# Mutations in an antibody Fv against a hemerythrin domain-containing protein

The target was a hemerythrin domain-containing protein from Betaproteobacteria.

Target sequence: MRPLLQPVAPSIDDPIELLQACHDKVRRFAGLTLRLRAHLAERGPDAEAQEAARSILRYFDMAAPLHHDDEDRDLFPALRSLAQPELTNCIDELQAQHESLGHLWQALRPWLSATAEGQACPPPAEVDEFAVAYPAHAAREEAEIYPAAAQLSAAQLRQISDAMVRRRTPD

Starting Fv, numbered sequentially along each chain: VH: QVQLVQSGAEVKKPGASVKVSCKAFGYVFIFYLIHWVRQAPGQGLEWVGWIHPLLGETKYAQKFQGRVTMTRDTSISTAYMELSRLRSDDTAVYYCARGPQKKARYRLDVWGQGTMVTVSS VL: DIQMTQSPSSVSASVGDRVTIACRASQDISNYLNWYQQRPGKAPQLLIYAAKYLASGVPSRFSGSGSGTDFTLTINSLQPEDFATYYCQQMYESPFTFGGGTKLEIK

Predicted complex (target, then binder):
């Protein structure tokens, strides 16, 4: 797994900026599910549809769970330590949303897998909900959660950064 | 703005059924539970149950088990409560209310305007 | 079912007064207690959750306290808009029962 000559990765200086940057990909790939559905209705599962399905699968099977783990295991516990009731409520709601988004993804996944293999498969009704819910979730984190990270200590931010690096590093 | 808008008043005879709707605006419907609470005229509040809009899972107060059915249509962000075999003591205002999905944070933070259901012979 | 007992059932008070409303649960419900305000002809509105935390937009003259079985809502310096009926609700276990209500009337 690990490349033999990979350079030493730099530390993450601003874990919040990295989390925010992942949200651009979330919005792009969630929007792509709608465009893929429209494409399939018009042209069927051609090579372009197959590649779109594969890219959506790669993102939500692999990258999105890491992003939610960064939040659920590291960022949110640090923010809870600030002991602010409205922030804590928001964190609770967002963690529950990670579960709901996971359920929506599992509903989409068979359709995307079939499409990636060039097979006709009716899109599930959950595509509309997925395409709305994910960007709304990301936007709420950007508006109500990430600004609170300015209250975290440098040590807390380093712990989050180190955990993010560790999570992506093979053993 | 976040709001819940309910269907209009109903007059029913004993033994009939009623179905009340609750349409959500201004938030992602599947991220919150929808609770139903009723209030008989001049009386207090009584919890009827909740539905999880994504999963379709329900929980009912035992008193209503077997007579109440809660459903939803996520495509129009709408929850429904149906109460069957109506009796005169089912006469009440029926409210829908939204709440978080985590037990430790359960609360009813947005309420519909209420739907008066009158059961008379 | 968990029984919720509110007292008093009604109270008359003047603008500027301090009022205390009690709510007692028939068993330990930790801090899973909410308070709601209901004005005549209107739906209830969330006032306090988890026994002591103010809901968004609720004035600081409202406060909640207690845990376990005994809970209190306090209104400092009553305002004209505070004359309403107040309900407690436990959300520890279903059915999520309400207290009988406390009607606060202007004197």
């Amino acid at each position: 797994m690990r490349p033999l000559l990979q350079p030493v990765a730099p530390s993450i200086d601003d874990p919040i900026e990295l989390l925010q940057a992942c949200h651009d990909k979330v919005r792009r790939f969630a929007g792509l599910t709608l465009r893929l559905r429209a494409h399939l209705a018009e042209r069927g599962p051609d090579a372009e549809a197959q590649e779109a399905a594969r890219s959506i699968l790669r993102y939500f099977d692999m990258a999105a769970p890491l992003h939610h783990d960064d939040e659920d295991r590291d960022l949110f516990p640090a923010l809870r330590s600030l002991a602010q009731p409205e922030l804590t409520n928001c964190i609770d709601e967002l963690q529950a949303q990670h579960e709901s988004l996971g359920h929506l993804w599992q509903a989409l996944r068979p359709w995307l897998s079939a499409t990636a293999e060039g097979q006709a498969c009716p899109p599930p009704a959950e595509v509309d909900e997925f395409a709305v819910a994910y960007p709304a979730h990301a936007a709420r984190e950007e508006a109500e959660i990430y600004p609170a990270a300015a209250q975290l200590s440098a040590a807390q931010l380093r712990q989050i950064s180190d955990a993010m690096v560790r999570r992506r590093t093979p053993d | 703005q976040v709001q819940l808008v309910q269907s209009g008043a109903e007059v029913k005879k004993p033994g009939a059924s009623v179905k009340v709707s609750c349409k959500a605006f201004g938030y992602v419907f599947i991220f919150y539970l929808i609770h139903w609470v009723r209030q008989a005229p001049g009386q207090g509040l009584e919890w009827v149950g909740w539905i999880h809009p994504l999963l379709g899972e329900t929980k009912y107060a035992q008193k209503f088990q077997g007579r109440v059915t809660m459903t939803r249509d996520t495509s129009i962000s709408t929850a429904y409560m149906e109460l069957s075999r109506l009796r005169s003591d089912d006469t009440a205002v029926y409210y829908c209310a939204r709440g978080p999905q985590k037990k430790a944070r359960y609360r009813l933070d947005v309420w519909g305007q209420g739907t008066m259901v009158t059961v008379s012979s | 079912d968990i029984q919720m007992t509110q007292s008093p059932s009604s109270v008359s008070a003047s603008v500027g007064d301090r009022v205390t409303i009690a709510c007692r649960a028939s068993q330990d419900i930790s801090n899973y207690l909410n308070w709601y305000q209901q004005r005549p002809g209107k739906a209830p509105q969330l006032l306090i959750y988890a026994a002591k935390y103010l809901a968004s937009g609720v004035p600081s003259r409202f406060s909640g306290s207690g845990s376990g079985t005994d809970f209190t809502l306090t209104i400092n310096s009553l305002q004209p808009e505070d004359f309403a009926t107040y309900y407690c609700q436990q959300m520890y276990e279903s059915p999520f029962t309400f207290g009988g209500g406390t009607k606060l009337e202007i004197k």

All structures and effects on binding described here were computed, and none was tested by experiment.

## 1. VH V28I and VH L55E

The mutant carrying VH V28I and L55E was predicted to bind far more weakly than the starting Fv, which remained the template. In CDR-H1, V28 had rested against target A133, while L55 in CDR-H2 lay against target H103. The model could not place the mutant reliably, so its contacts were unknown. Isoleucine may have crowded a close fit, or glutamate may have brought a costly charge to a packing site.

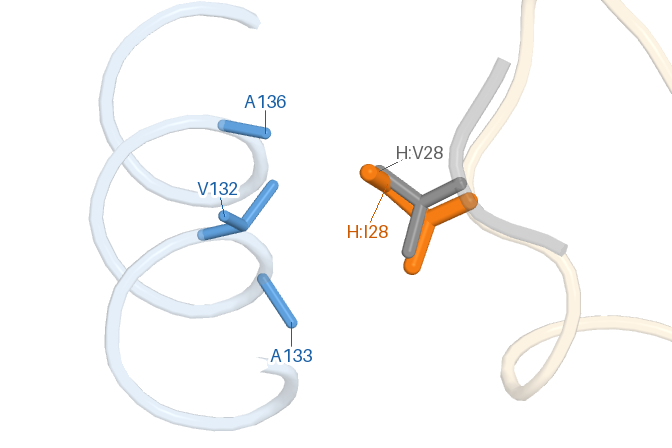
VH V28I near target V132, A133 and A136, with the old side chain in gray, the new one in orange and target residues in blue. These views use one predicted model apiece and draw its polar contacts as dashes; some don't hold up in repeat predictions, and the text doesn't count them.

## 2. VH F31I and VH Y32I

Combining VH F31I with Y32I gave a much poorer predicted binder, and neither mutation was kept. F31 had spread its ring across target Q97, S100, L101, A133 and H137, and Y32 had hydrogen-bonded to target E93 and R140. No dependable complex emerged for the mutant. Isoleucine has neither a flat ring nor a hydroxyl, so it probably could not stand in for one or both of these CDR-H1 residues.

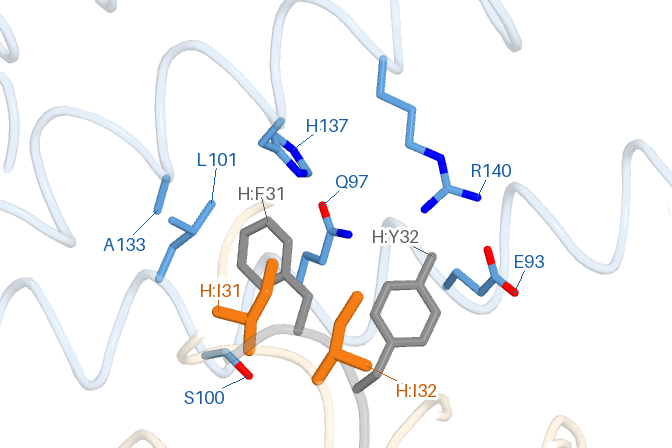
VH F31I and Y32I with target E93, Q97, S100, L101, A133, H137 and R140.

## 3. VH K102F and VH R105N

VH K102F and R105N together were expected to hurt greatly, leaving the template unchanged. Within CDR-H3, K102 had leaned on target A96 and R105 had formed a salt bridge with target D92. The mutant's position on the target was uncertain. Short, neutral asparagine cannot make that bridge, which was a plausible cost, although the bulky phenylalanine could also have contributed.

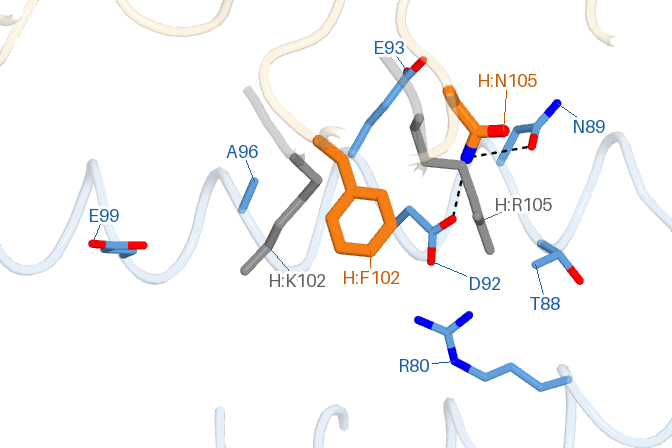
VH R105N and K102F among target R80, N89, D92, E93, A96 and E99.

## 4. VH L54S and VH K102R

With VH L54S and K102R, the Fv was far less likely to bind, by the model, and the pair was dropped. L54 had fitted against target S100, H103 and L104, and K102 against target A96; no trustworthy replacement contacts were obtained. Serine gave up most of leucine's nonpolar surface, whereas arginine preserved lysine's charge. That made L54S the likelier cause on chemical grounds, though it was not tested alone.

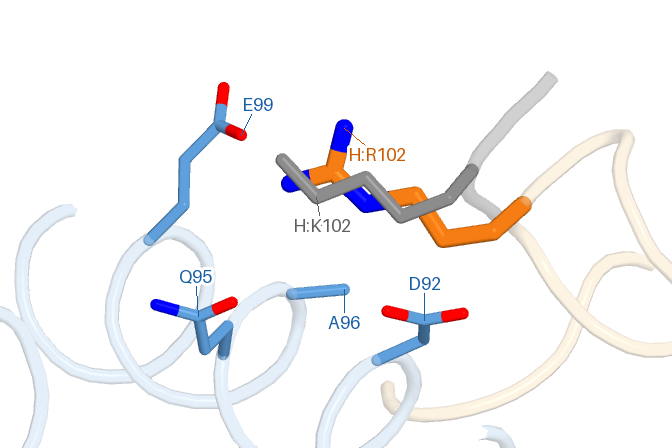
VH K102R beside target D92, Q95, A96 and E99.

## 5. VH F31Y and VL Y49W

The VH F31Y and VL Y49W mutant was a poorer predicted binder and did not replace the template. VH Y31 still met target Q97, S100 and A133 and added a hydrogen bond to the A133 backbone, but it lost the packing with L101 and H137. In the VL framework, W49 stayed against target N89 without the hydrogen bond that tyrosine had made. The new bond apparently did not repay these losses.

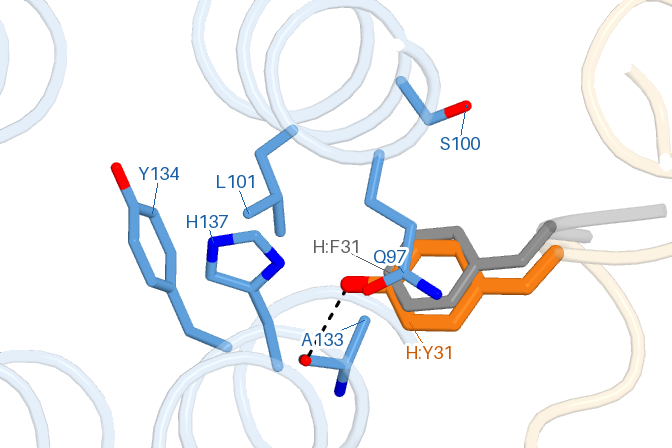
VH F31Y with target Q97, S100, L101, A133, Y134 and H137.

## 6. VH Q101Y and VH R105E

VH Q101Y plus R105E was predicted to weaken binding sharply, so the template stood. Q101 had only grazed target A96 and S100, while R105 had paired with target D92. The model found no convincing arrangement for the mutant. Glutamate could have turned the attraction to D92 into repulsion, and the large tyrosine may have added difficulties of its own.

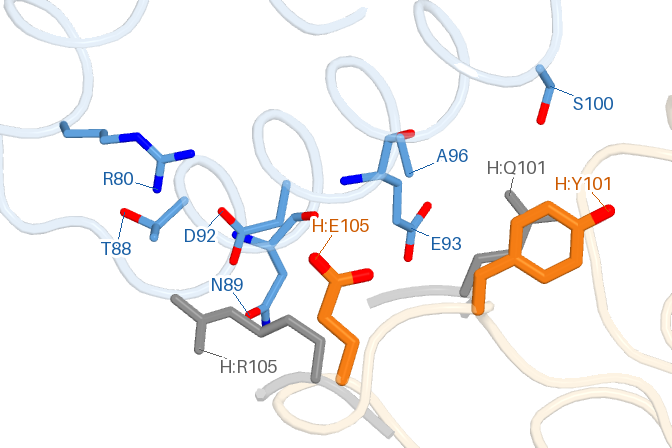
VH R105E and Q101Y near target R80, N89, D92, E93, A96 and S100.

## 7. VH Q101K and VL Y32N

Introducing VH Q101K and VL Y32N made binding less likely, by the model, and this mutant was set aside. VH K101 replaced glutamine's glancing contacts with a hydrogen bond to target S100. VL position 32, in CDR-L1, had no persistent target contact before or after. These contacts did not explain the decline, and an added hydrogen bond was no guarantee of a better prediction.

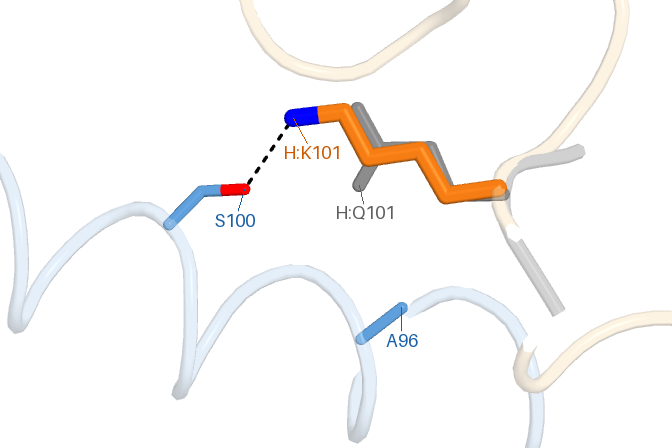
VH Q101K next to target A96 and S100.

## 8. VH L55E and VH R107H

VH L55E with R107H yielded a far poorer predicted binder, which was discarded. The template's L55 had lain against target H103, and its R107 had made a salt bridge with target E93. The mutant could not be positioned with confidence. Histidine is shorter than arginine and mostly uncharged at neutral pH, so the bridge was probably lost. L55E had also appeared in mutant 1, which made it suspect without isolating its effect.

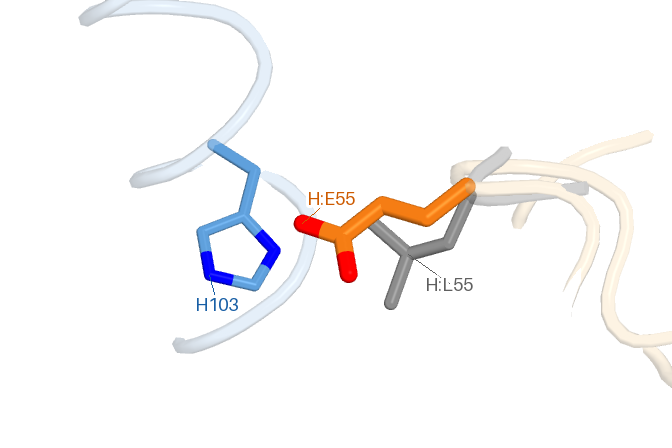
VH L55E beside target H103.

## 9. VL Y32N and VL A55K

The VL Y32N and A55K mutant was predicted to bind more tightly and became the template. Neither position, in CDR-L1 and CDR-L2 respectively, held a stable contact with the target in either form. Elsewhere, VH K102 lost its packing against target A96, so the contacts offered no reason for the gain. Since VL Y32N was also in mutant 7, the opposite outcomes suggested that its partner mutation mattered.

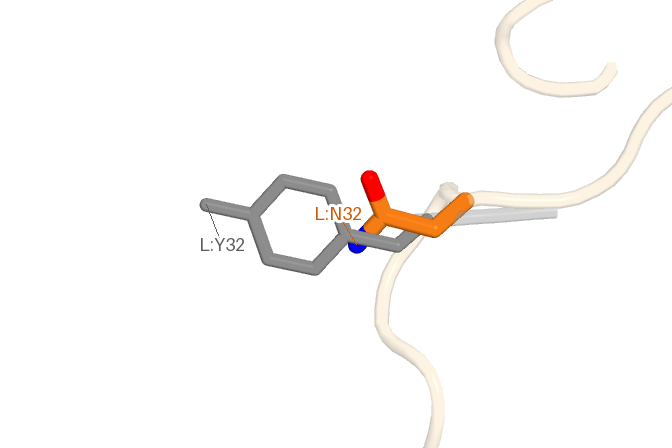
VL Y32N, with no target residue near enough to be shown.

## 10. VH V28I and VH F31L

On the new template, VH V28I and F31L were expected to hurt severely, and both were left behind. V28 had touched target A133, and F31 had covered the patch of target Q97, S100, L101, A133 and H137. The mutant's modeled complex was too uncertain to read. Leucine, like isoleucine earlier, is hydrophobic but lacks a ring, hinting that shape mattered at VH position 31. V28I could also have been responsible.

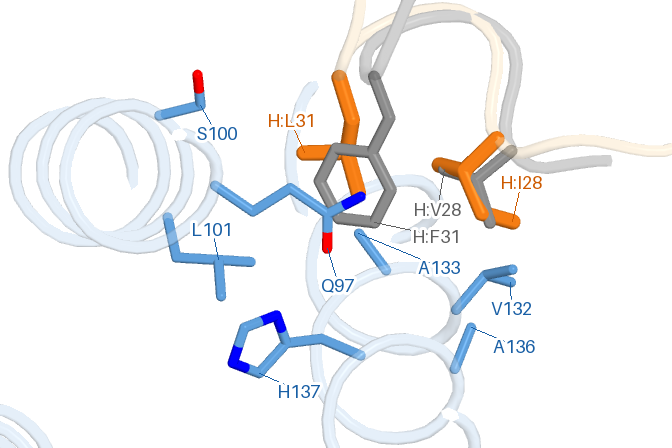
VH F31L and V28I with target Q97, S100, L101, V132, A133, A136 and H137.

## 11. VH L54F and VL L54I

Pairing VH L54F with VL L54I made the Fv much less likely to bind, by the model, and the template was retained. VH L54 had nestled against target S100, H103 and L104, whereas VL L54 had merely brushed target E86. No clear binding mode was found. With serine and phenylalanine both faring badly at VH position 54, leucine's size may have suited that site, although each came with a second mutation.

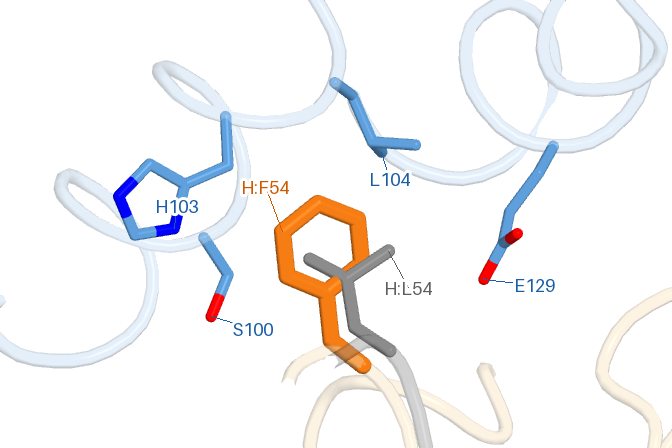
VH L54F near target S100, H103, L104 and E129.

## 12. VH V28P and VH Y32F

Far weaker binding was predicted for VH V28P with Y32F, so neither was carried forward. V28 had sat against target A133, while VH Y32 made only faint contact with target E93 and R140 in this template. The mutant gave no reliable contacts for comparison. Proline might have distorted CDR-H1, and phenylalanine lacked the hydroxyl needed to hydrogen-bond with those charged residues.

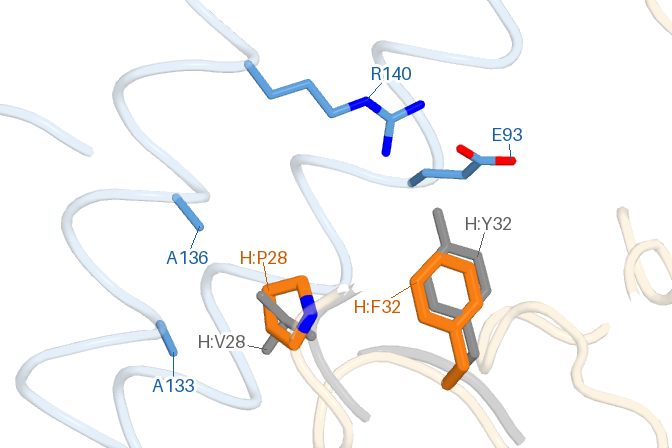
VH V28P and Y32F with target E93, A133, A136 and R140.

## 13. VH Q101L and VL F96Y

VH Q101L and VL F96Y produced a better predicted binder, and both entered the template. VH position 101 exchanged a hydrogen bond to target S100 for packing against target A96, and VH Y32 regained its hydrogen bond to target E93. VL position 96, in CDR-L3, had no lasting target contact with either side chain. Leucine plausibly suited alanine's nonpolar methyl group, but an indirect contribution from F96Y could not be excluded.

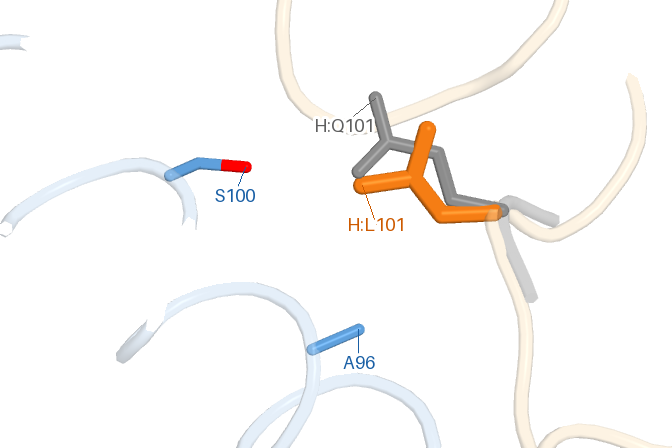
VH Q101L beside target A96 and S100.

## 14. VH Y106A

The single mutation VH Y106A was expected to help and was adopted into the template. Neither tyrosine nor alanine at this CDR-H3 position engaged the target consistently. However, VH Y32 gained packing against target E93, and VH K102 returned to target A96. Removing the large ring may have let neighboring residues settle closer to the target helix.

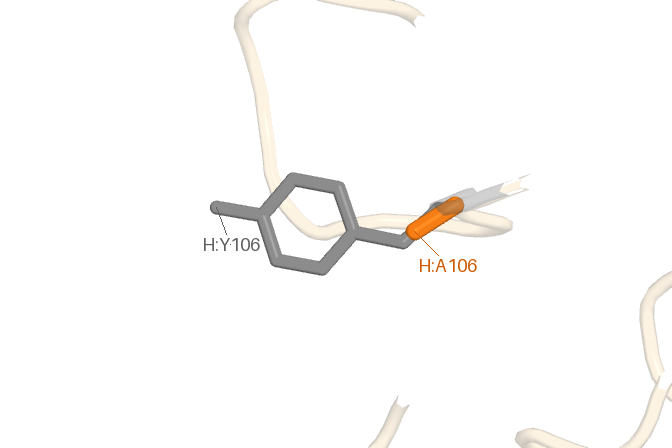
VH Y106A, with no target residue within drawing distance.

## The resulting Fv and the target's preferences

Mutant 14 was the best design overall and a far better predicted binder than the starting Fv, with a confidently modeled interface. It carried VH Q101L and Y106A together with VL Y32N, A55K and F96Y.

Final sequence: VH: QVQLVQSGAEVKKPGASVKVSCKAFGYVFIFYLIHWVRQAPGQGLEWVGWIHPLLGETKYAQKFQGRVTMTRDTSISTAYMELSRLRSDDTAVYYCARGPLKKARARLDVWGQGTMVTVSS VL: DIQMTQSPSSVSASVGDRVTIACRASQDISNNLNWYQQRPGKAPQLLIYAAKYLKSGVPSRFSGSGSGTDFTLTINSLQPEDFATYYCQQMYESPYTFGGGTKLEIK

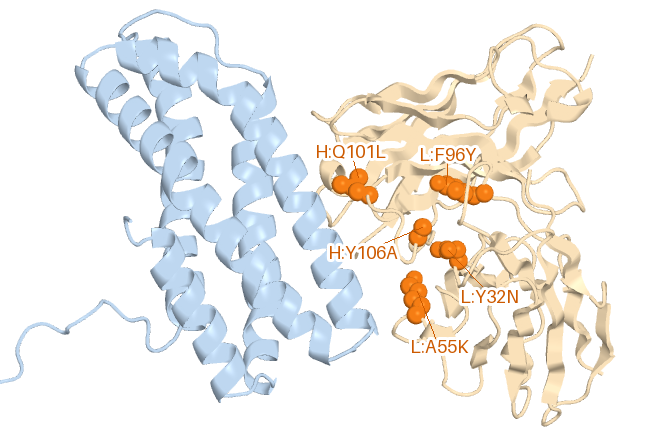
The whole final complex, with the target in pale blue, the Fv in pale orange and side chains changed from the start as orange spheres.

On this helical site, the predictions favored nonpolar packing from CDR-H1 and CDR-H2. Its center was the aromatic VH F31, against target Q97, S100, L101, A133 and H137. Aliphatic VH side chains accompanied it: V28 on target A133, I30 on L104, L54 on S100 and L104, and L55 on H103. In CDR-H3, leucine at VH 101 met target A96.

The favored design also answered the target's acidic residues with long, positive side chains: VH K102, R105 and R107 paired with target E99, D92 and E93 respectively, although R105 also lay near the like-charged target R80. Hydroxyl-bearing residues supplied hydrogen bonds, from VH Y32 to target E93 and R140, VH T74 to target E129, and VL Y49 to target E86 and N89. VL Y53 rested on target P85.

The predictions argued against replacing the rings at VH 31 and 32, altering VH V28, L54 or L55, or removing the positive charge at VH 105 or 107, though all these warnings came from paired mutations. They favored keeping that core intact and making changes around it, most clearly a small side chain at VH 106.